The target was the DUF2963 domain-containing protein of Candidatus Phytoplasma solani.

Target sequence: MQKAKEYQTTYYQPDGTTVDYITEFDPSTRKIVKATIFQQDGTTVDSISDFDPSTGEPVKTTTYQDDGTTVDFISDFDPSTGELVKTTFYQSDGTIFDIINF

Starting nanobody (VHH), numbered sequentially along the chain: QVQLVETGGGLVQAGGSLRLSCAASGNIDGILITGWFRQAPGKQRELVAAIAVDGKTAYADSVKGRFTISRDNTKGSVYLQMNSLKPEDTAVYYCAALVRDYGPITSRYWGRGTQVTVSS

A model of the two together, with the target as the first chain:
């Protein structure tokens, strides 16, 4: 199977040069598998979303603190429905702060 | 996209109360969770309280029993009632929302913040 020419697509902020987000695709199914959203600087990660490679539905979004590396909260989704199932909020030391279950 | 505007901040004496409001516009039907965060000078931004569209809430231990988050289901406006305020509650308070945007992507949006100052 020939690999797709483009495994990712880069989207830019209105200035046309600063990265806004990047989407990544499974080369065999061509479905979205990951989206990385950047902060205003275009280089520091704001969040990473993971998708089910067979359905393209969201599975998880990890949202980071301003440093782009410390987890702020994680939202889990039902890949069959796309609906939010749970959000886990974290303290800066990595311990769980609270959980909202849907 | 969603725009968030905070109001209600100000200067208050210890023991007093303030009510913050977060007005949302744009794709408000896509909002999944709205929360209040705060940042004091030299500290990391921290979650204060959050409320989901189904009404479930989460609170930081430091504010439990003193702060109440609520949501106007018809307008999607979110409120933070802050009672028994202490000087350590002094911070810029930010409204933030997790939103299901166009397509399958969820995004977090921030307001510009409102200052709360609690004097001893």
């Amino acid at each position: 199977m020939q690999k797709a020419k483009e495994y990712q697509t880069t989207y830019y902020q209105p200035d046309g040069t600063t990265v806004d987000y990047i989407t990544e695709f499974d080369p065999s199914t061509r479905k979205i598998v990951k989206a990385t959203i950047f902060q205003q600087d275009g280089t520091t990660v704001d969040s990473i979303s993971d998708f089910d490679p067979s359905t393209g539905e969201p599975v998880k979004t990890t949202t980071y603190q301003d440093d782009g590396t410390t987890v702020d909260f994680i939202s889990d989704f039902d890949p069959s429905t796309g609906e939010l199932v749970k959000t886990t909020f974290y303290q800066s030391d990595g311990t769980i702060f609270d959980i909202i279950n849907f | 996209q969603v725009q968030l505007v905070e109001t209600g901040g100000g200067l208050v004496q210890a023991g007093g109360s303030l009510r913050l409001s977060c007005a949302a516009s744009g794709n408000i039907d896509g909002i999944l969770i709205t929360g209040w965060f705060r940042q004091a000078p030299g500290k990391q931004r921290e979650l204060v309280a959050a409320i989901a569209v189904d009404g479930k809430t989460a609170y930081a231990d430091s504010v439990k029993g003193r702060f109440t988050i609520s949501r106007d289901n018809t307008k999607g406006s979110v409120y933070l009632q802050m009672n028994s305020l202490k000087p350590e509650d002094t911070a810029v308070y930010y409204c933030a929302a997790l939103v299901r945007d166009y397509g399958p992507i969820t995004s977090r949006y921030w307001g510009r913040g409102t200052q709360v100052t609690v004097s001893s």

All structures and binding effects described here were computed, and none were measured.

## Mutant 1: position 104

With serine in place of Pro104 in CDR3, predicted binding appeared unaffected. Proline had rested against target Phe51, which serine only grazed, while binder Thr106 gained packing against target Thr61. The proline contact seemed dispensable, and the baseline, the best design so far, stayed unchanged.

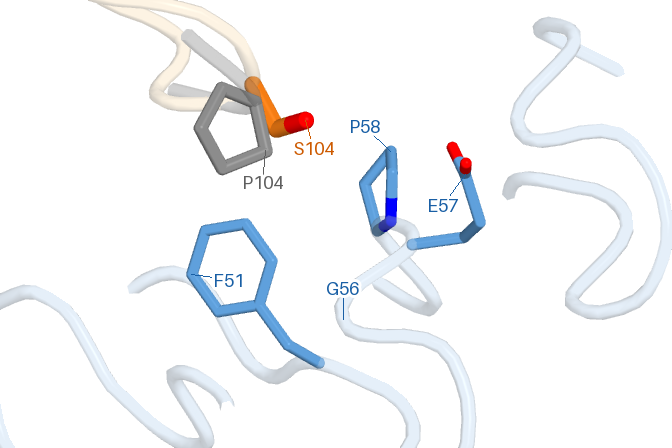
Serine (new side chain, orange) in place of Pro104 (old, gray), with target Phe51, Gly56 and Pro58 (blue). In every panel, a dashed line is a polar contact in that particular model; the text follows the consensus of the predictions, so the two can differ.

## Mutant 2: position 107

Phenylalanine in place of Ser107 in CDR3 was predicted to bind far worse than the baseline. Serine had lightly brushed target Ile37. The mutant could not be placed reliably on the target, so no contacts explained the loss, and it was dropped.

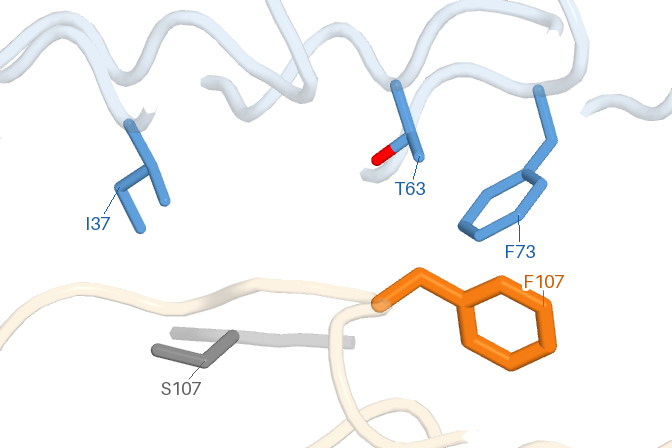
Phenylalanine in place of Ser107, overlaid on the earlier pose, with target Ile37, Thr63 and Phe73.

## Mutant 3: position 105

When glycine was put in place of Ile105 in CDR3, binding was expected to persist about unchanged. Isoleucine's packing against target Tyr21 and Ala35 disappeared. However, binder Pro104 shifted onto Tyr21 and binder Arg100 formed a salt bridge with target Glu57, so loop rearrangement may have compensated. The baseline stood.

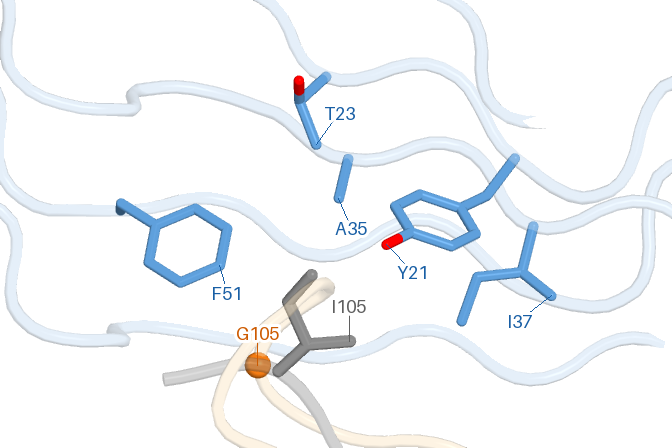
Glycine in place of Ile105, with target Tyr21, Ala35 and Phe51.

## Mutant 4: position 56

The mutant with valine in place of Lys56 in CDR2 showed diminished predicted binding. Lysine had lain against target Ile100 and Asn101 and hydrogen-bonded to the Asn101 backbone. Valine, short and nonpolar, retained only Ile100, probably leaving this end of the interface less anchored. Lysine stayed.

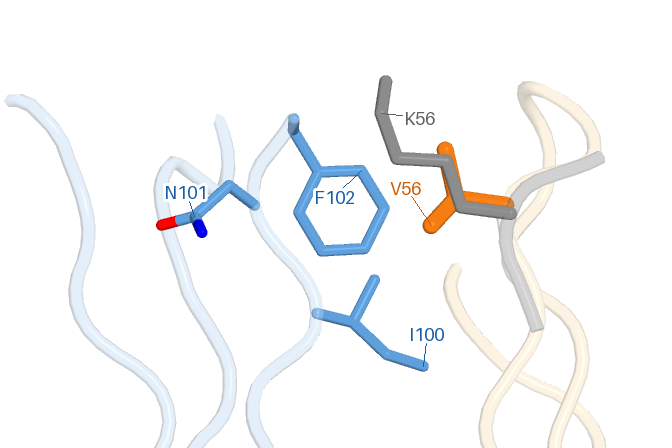
Valine in place of Lys56, with target Ile100 and Asn101.

## Mutant 5: position 32

Carrying phenylalanine in place of Leu32 in CDR1, the binder formed a weaker modelled interaction than the baseline. Both side chains met target Phe77 and Leu84, but binder Ile33 lost Leu84 and binder Gln44 lost its hydrogen bond to target Ser92. The larger ring may have displaced its neighbor without adding useful contact. Leucine was retained.

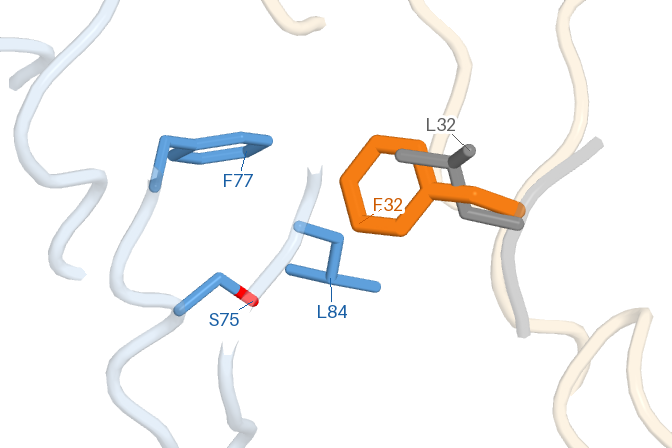
Phenylalanine in place of Leu32, with target Phe77 and Leu84.

## Mutant 6: position 54

In the presence of asparagine in place of Asp54 in CDR2, predicted binding appeared enhanced. Asparagine kept aspartate's contact with target Phe102 and added a hydrogen bond to the target Asn101 backbone. Its amide can donate a hydrogen bond where a carboxylate cannot, and removing a negative charge may also have suited this acidic target. Despite losses elsewhere, including the Gln44 hydrogen bond to target Ser92, this became the baseline.

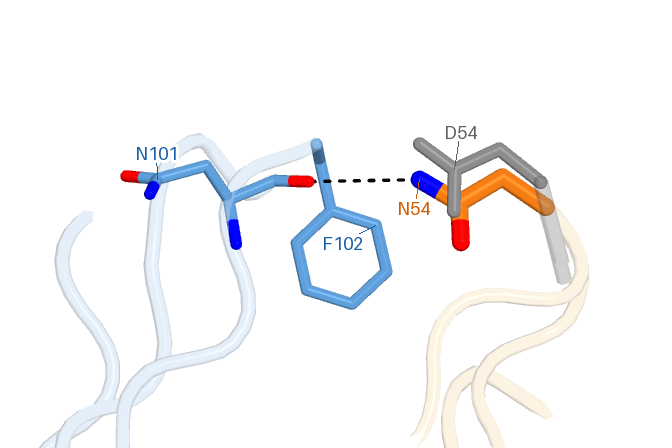
Asparagine in place of Asp54, with target Asn101 and Phe102.

## Mutant 7: position 58

Against the new baseline, glycine in place of Ala58 in CDR2 was computed to bind much worse. Alanine had nestled among target Phe89, Asp98 and Ile100. Glycine made little contact, and binder Ala50 also lost Phe89. The methyl group probably filled a snug space, and it was kept.

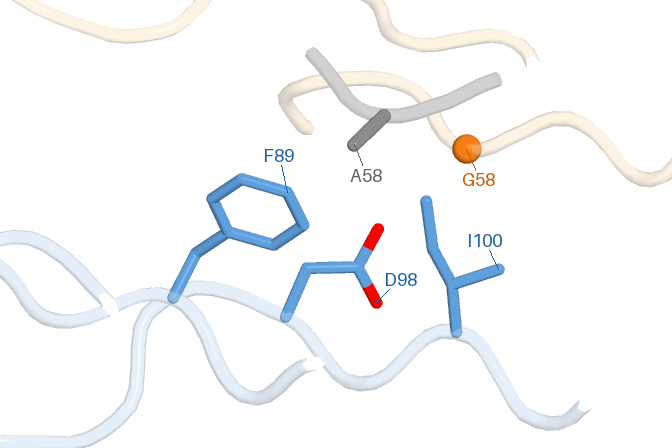
Glycine in place of Ala58, with target Phe89, Asp98 and Ile100.

## Mutant 8: position 105

With threonine in place of Ile105, binding was expected to weaken sharply. Isoleucine had now been touching target Ile32 and Ala35, whereas threonine only skimmed Ala35, and binder Tyr59 lost its backbone hydrogen bond to target Asp98. Since glycine had been tolerated earlier, lost bulk alone was an unlikely cause. A hydroxyl may have suited this nonpolar patch poorly. Isoleucine stayed.

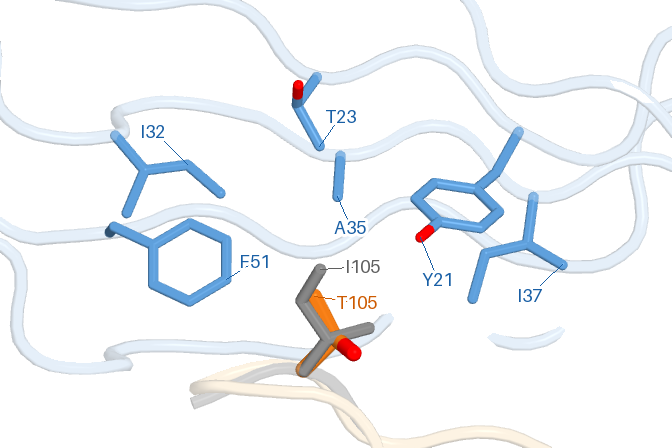
Threonine in place of Ile105, with target Tyr21, Ile32 and Ala35.

## Mutant 9: position 52

The mutant with glycine in place of Ala52 in CDR2 showed enhanced predicted binding. Alanine's packing against target Ile100 and Phe102 faded to slight contact, while binder Ile33 regained target Leu84. These contacts did not clearly explain the gain, though extra room or flexibility may have helped the loop settle. Gly52 joined Asn54 in the baseline.

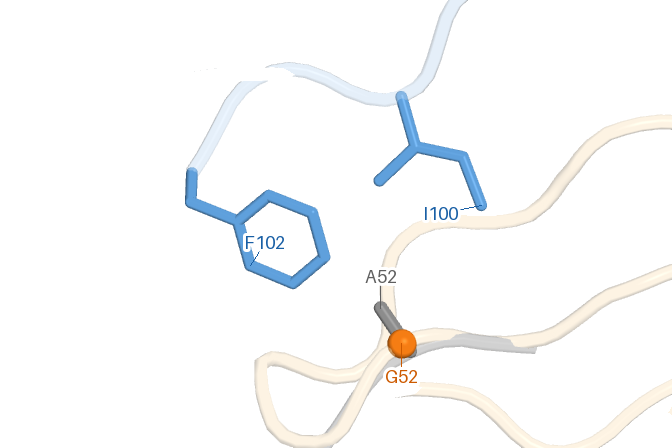
Glycine in place of Ala52, with target Ile100 and Phe102.

## Mutant 10: positions 59 and 100

Carrying phenylalanine in place of Tyr59 in CDR2 and lysine in place of Arg100 in CDR3, the binder roughly matched the baseline in predicted binding. Phe59 kept the backbone hydrogen bond to target Asp98, which needs no particular side chain. Lysine, like arginine, bonded to the target Gly82 backbone. Neither substitution was adopted.

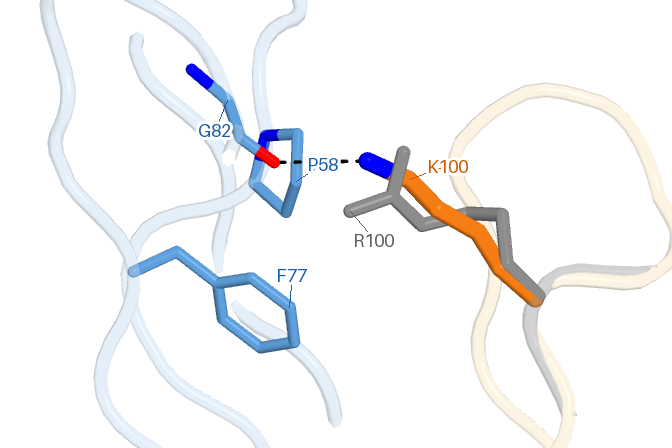
Lysine in place of Arg100, with target Pro58, Phe77 and Gly82.

## Mutant 11: positions 57 and 98

With valine in place of Thr57 in CDR2 and arginine in place of Leu98 in CDR3, predicted binding appeared greatly diminished. Position 57 made little contact either way. Arginine exchanged leucine's packing against target Phe73 for a salt bridge to target Asp46 and a hydrogen bond to target Thr63, and binder Arg108 also lost Phe73. Uncovering that ring may have outweighed the polar gains, though neither substitution was tested alone. Both were discarded.

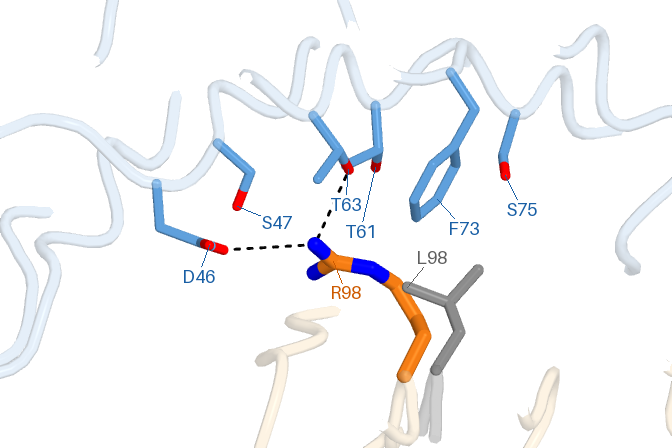
Arginine in place of Leu98, with target Asp46, Thr63 and Phe73.

## Mutant 12: position 56

Glutamine in place of Lys56 was predicted to bind about as well as the baseline. The hydrogen bond to target Asn101 disappeared, and binder Phe37 gained contact with target Asp72. Valine had lost the same bond at a cost, but binder Asn54 now also held that backbone and may have made it expendable. The baseline kept lysine.

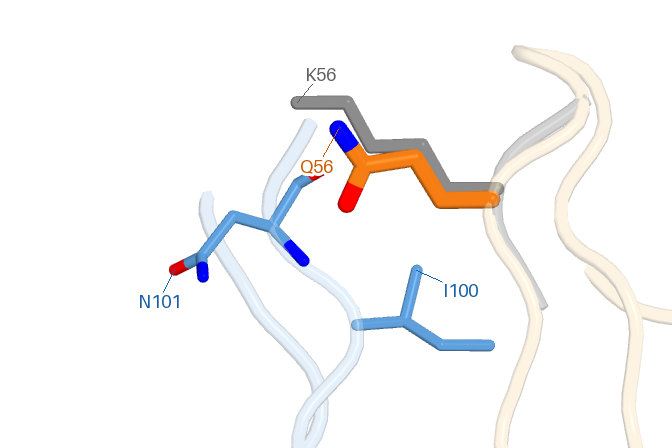
Glutamine in place of Lys56, with target Ile100 and Asn101.

## Mutant 13: positions 53 and 107

When tyrosine in place of Val53 in CDR2 was combined with phenylalanine in place of Ser107, binding was expected to strengthen. Both original residues had hardly reached the target. Tyr53 now lay against target Phe102, and Phe107 against target Tyr21 and Ile37, plausibly burying more hydrophobic surface. Phe107 alone had fared badly in the starting design, so its effect seemed to depend on context, and neither ring could be credited separately. Both entered the baseline.

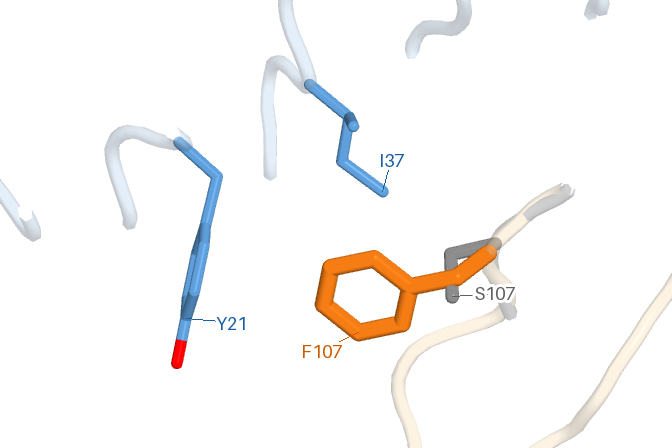
Phenylalanine in place of Ser107, with target Tyr21 and Ile37.

## Mutant 14: positions 54 and 57

The mutant with glutamate in place of Asn54 and methionine in place of Thr57 showed severely diminished predicted binding. No dependable model of the complex emerged. Glutamate would restore a negative charge and could not donate asparagine's hydrogen bond to target Asn101, consistent with aspartate's poorer showing, but methionine could also have contributed. Neither was kept.

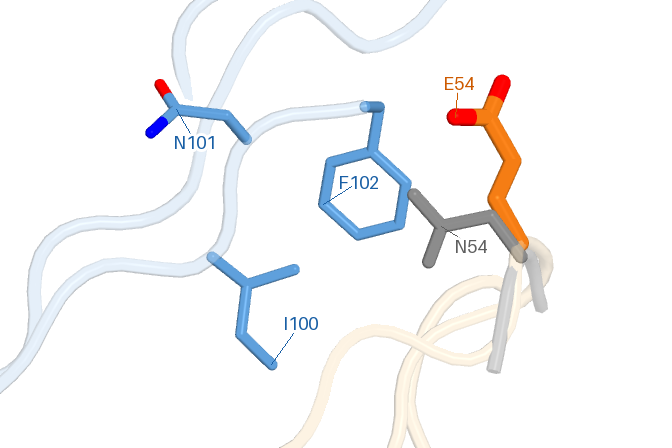
Glutamate in place of Asn54, overlaid on the earlier pose, with target Asn101 and Phe102.

## Mutant 15: position 53

Carrying phenylalanine in place of Tyr53, the binder made a modelled interaction comparable to the baseline's. Either ring sat against target Phe102, suggesting that the hydroxyl added little. Tyrosine remained.

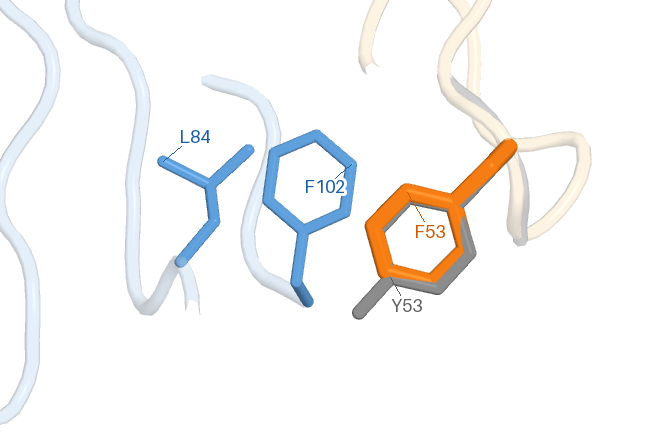
Phenylalanine in place of Tyr53, with target Leu84 and Phe102.

## Mutant 16: positions 56 and 59

With glutamate in place of Lys56 and asparagine in place of Tyr59, predicted binding appeared much reduced. Glutamate touched target Ile100 but lost the bond to target Asn101, while Asn59 preserved the backbone bond to target Asp98. Farther away, binder Pro104 and Ile105 lost target Phe51 and Ile32, respectively. Because glutamine had been tolerated at 56, negative charge was a plausible cause, although losing the tyrosine ring could not be excluded. The baseline stood.

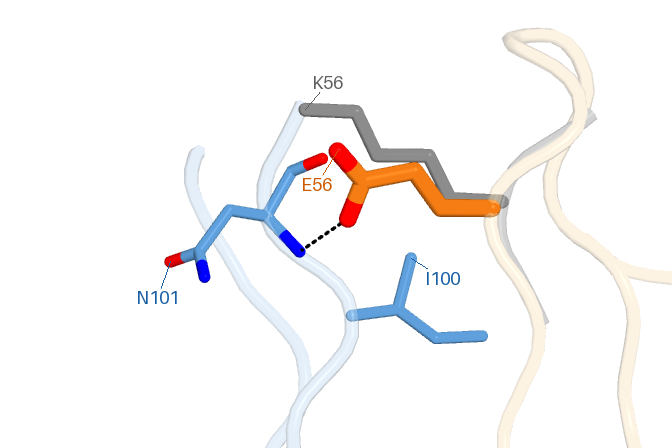
Glutamate in place of Lys56, with target Ile100 and Asn101.

## Mutant 17: position 108

Leucine in place of Arg108 in CDR3 was computed to bind far worse than the baseline. Arginine had formed salt bridges with target Asp46 and Asp72, hydrogen-bonded to the target Tyr64 backbone, and lain across target Thr63 and Phe73. Leucine kept only Phe73, and losing the charged network probably explained the drop. Arginine was retained.

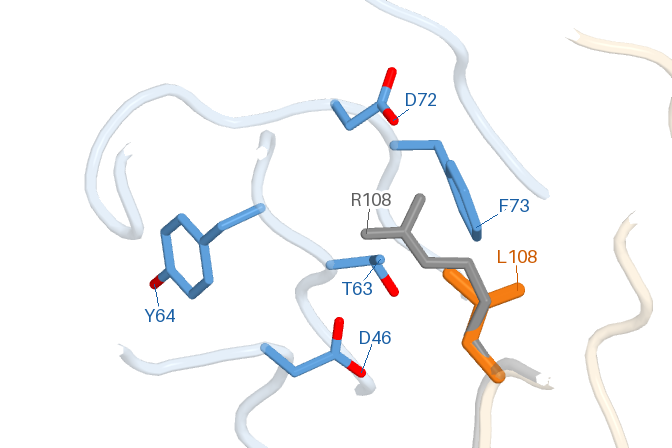
Leucine in place of Arg108, with target Asp46, Thr63, Tyr64, Asp72 and Phe73.

## The resulting design

Mutant 13 was the best overall, carrying Gly52, Tyr53, Asn54 and Phe107. It was predicted to bind far better than the starting nanobody, with a confidently modelled interface.

Final sequence: QVQLVETGGGLVQAGGSLRLSCAASGNIDGILITGWFRQAPGKQRELVAAIGYNGKTAYADSVKGRFTISRDNTKGSVYLQMNSLKPEDTAVYYCAALVRDYGPITFRYWGRGTQVTVSS

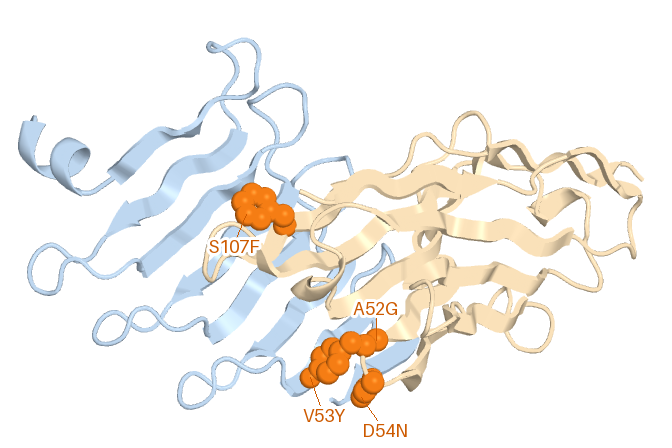
The final complex, with the target pale blue, the binder pale orange and side chains that differ from the start as orange spheres.

## What the predictions favored

The predictions favored nonpolar cover for the target's exposed strands, with polar anchors around it. In CDR3, binder Arg108 supplied a long, positive side chain for target Asp46 and Asp72, and Leu98 covered target Phe73. Binder Ile105 and, in the later background, Phe107 covered the patch around target Tyr21. In CDR1, leucine at 32 suited target Phe77 and Leu84 better than phenylalanine did.

Along the target's C-terminal stretch, the models preferred glycine at binder position 52, a neutral hydrogen-bond donor at 54, alanine at 58 and lysine or glutamine at 56. Either tyrosine or phenylalanine served at 53. Binder framework residues Arg45 and Leu47 met target Asp66 and the Phe89 and Phe97 rings, respectively, but were never varied.

The predictions argued against leucine at binder position 108, glycine at 58, threonine at 105, valine at 56 and aspartate at 54. Glutamate at 54 or 56 and arginine at 98 also looked best avoided, though that evidence came only from paired substitutions.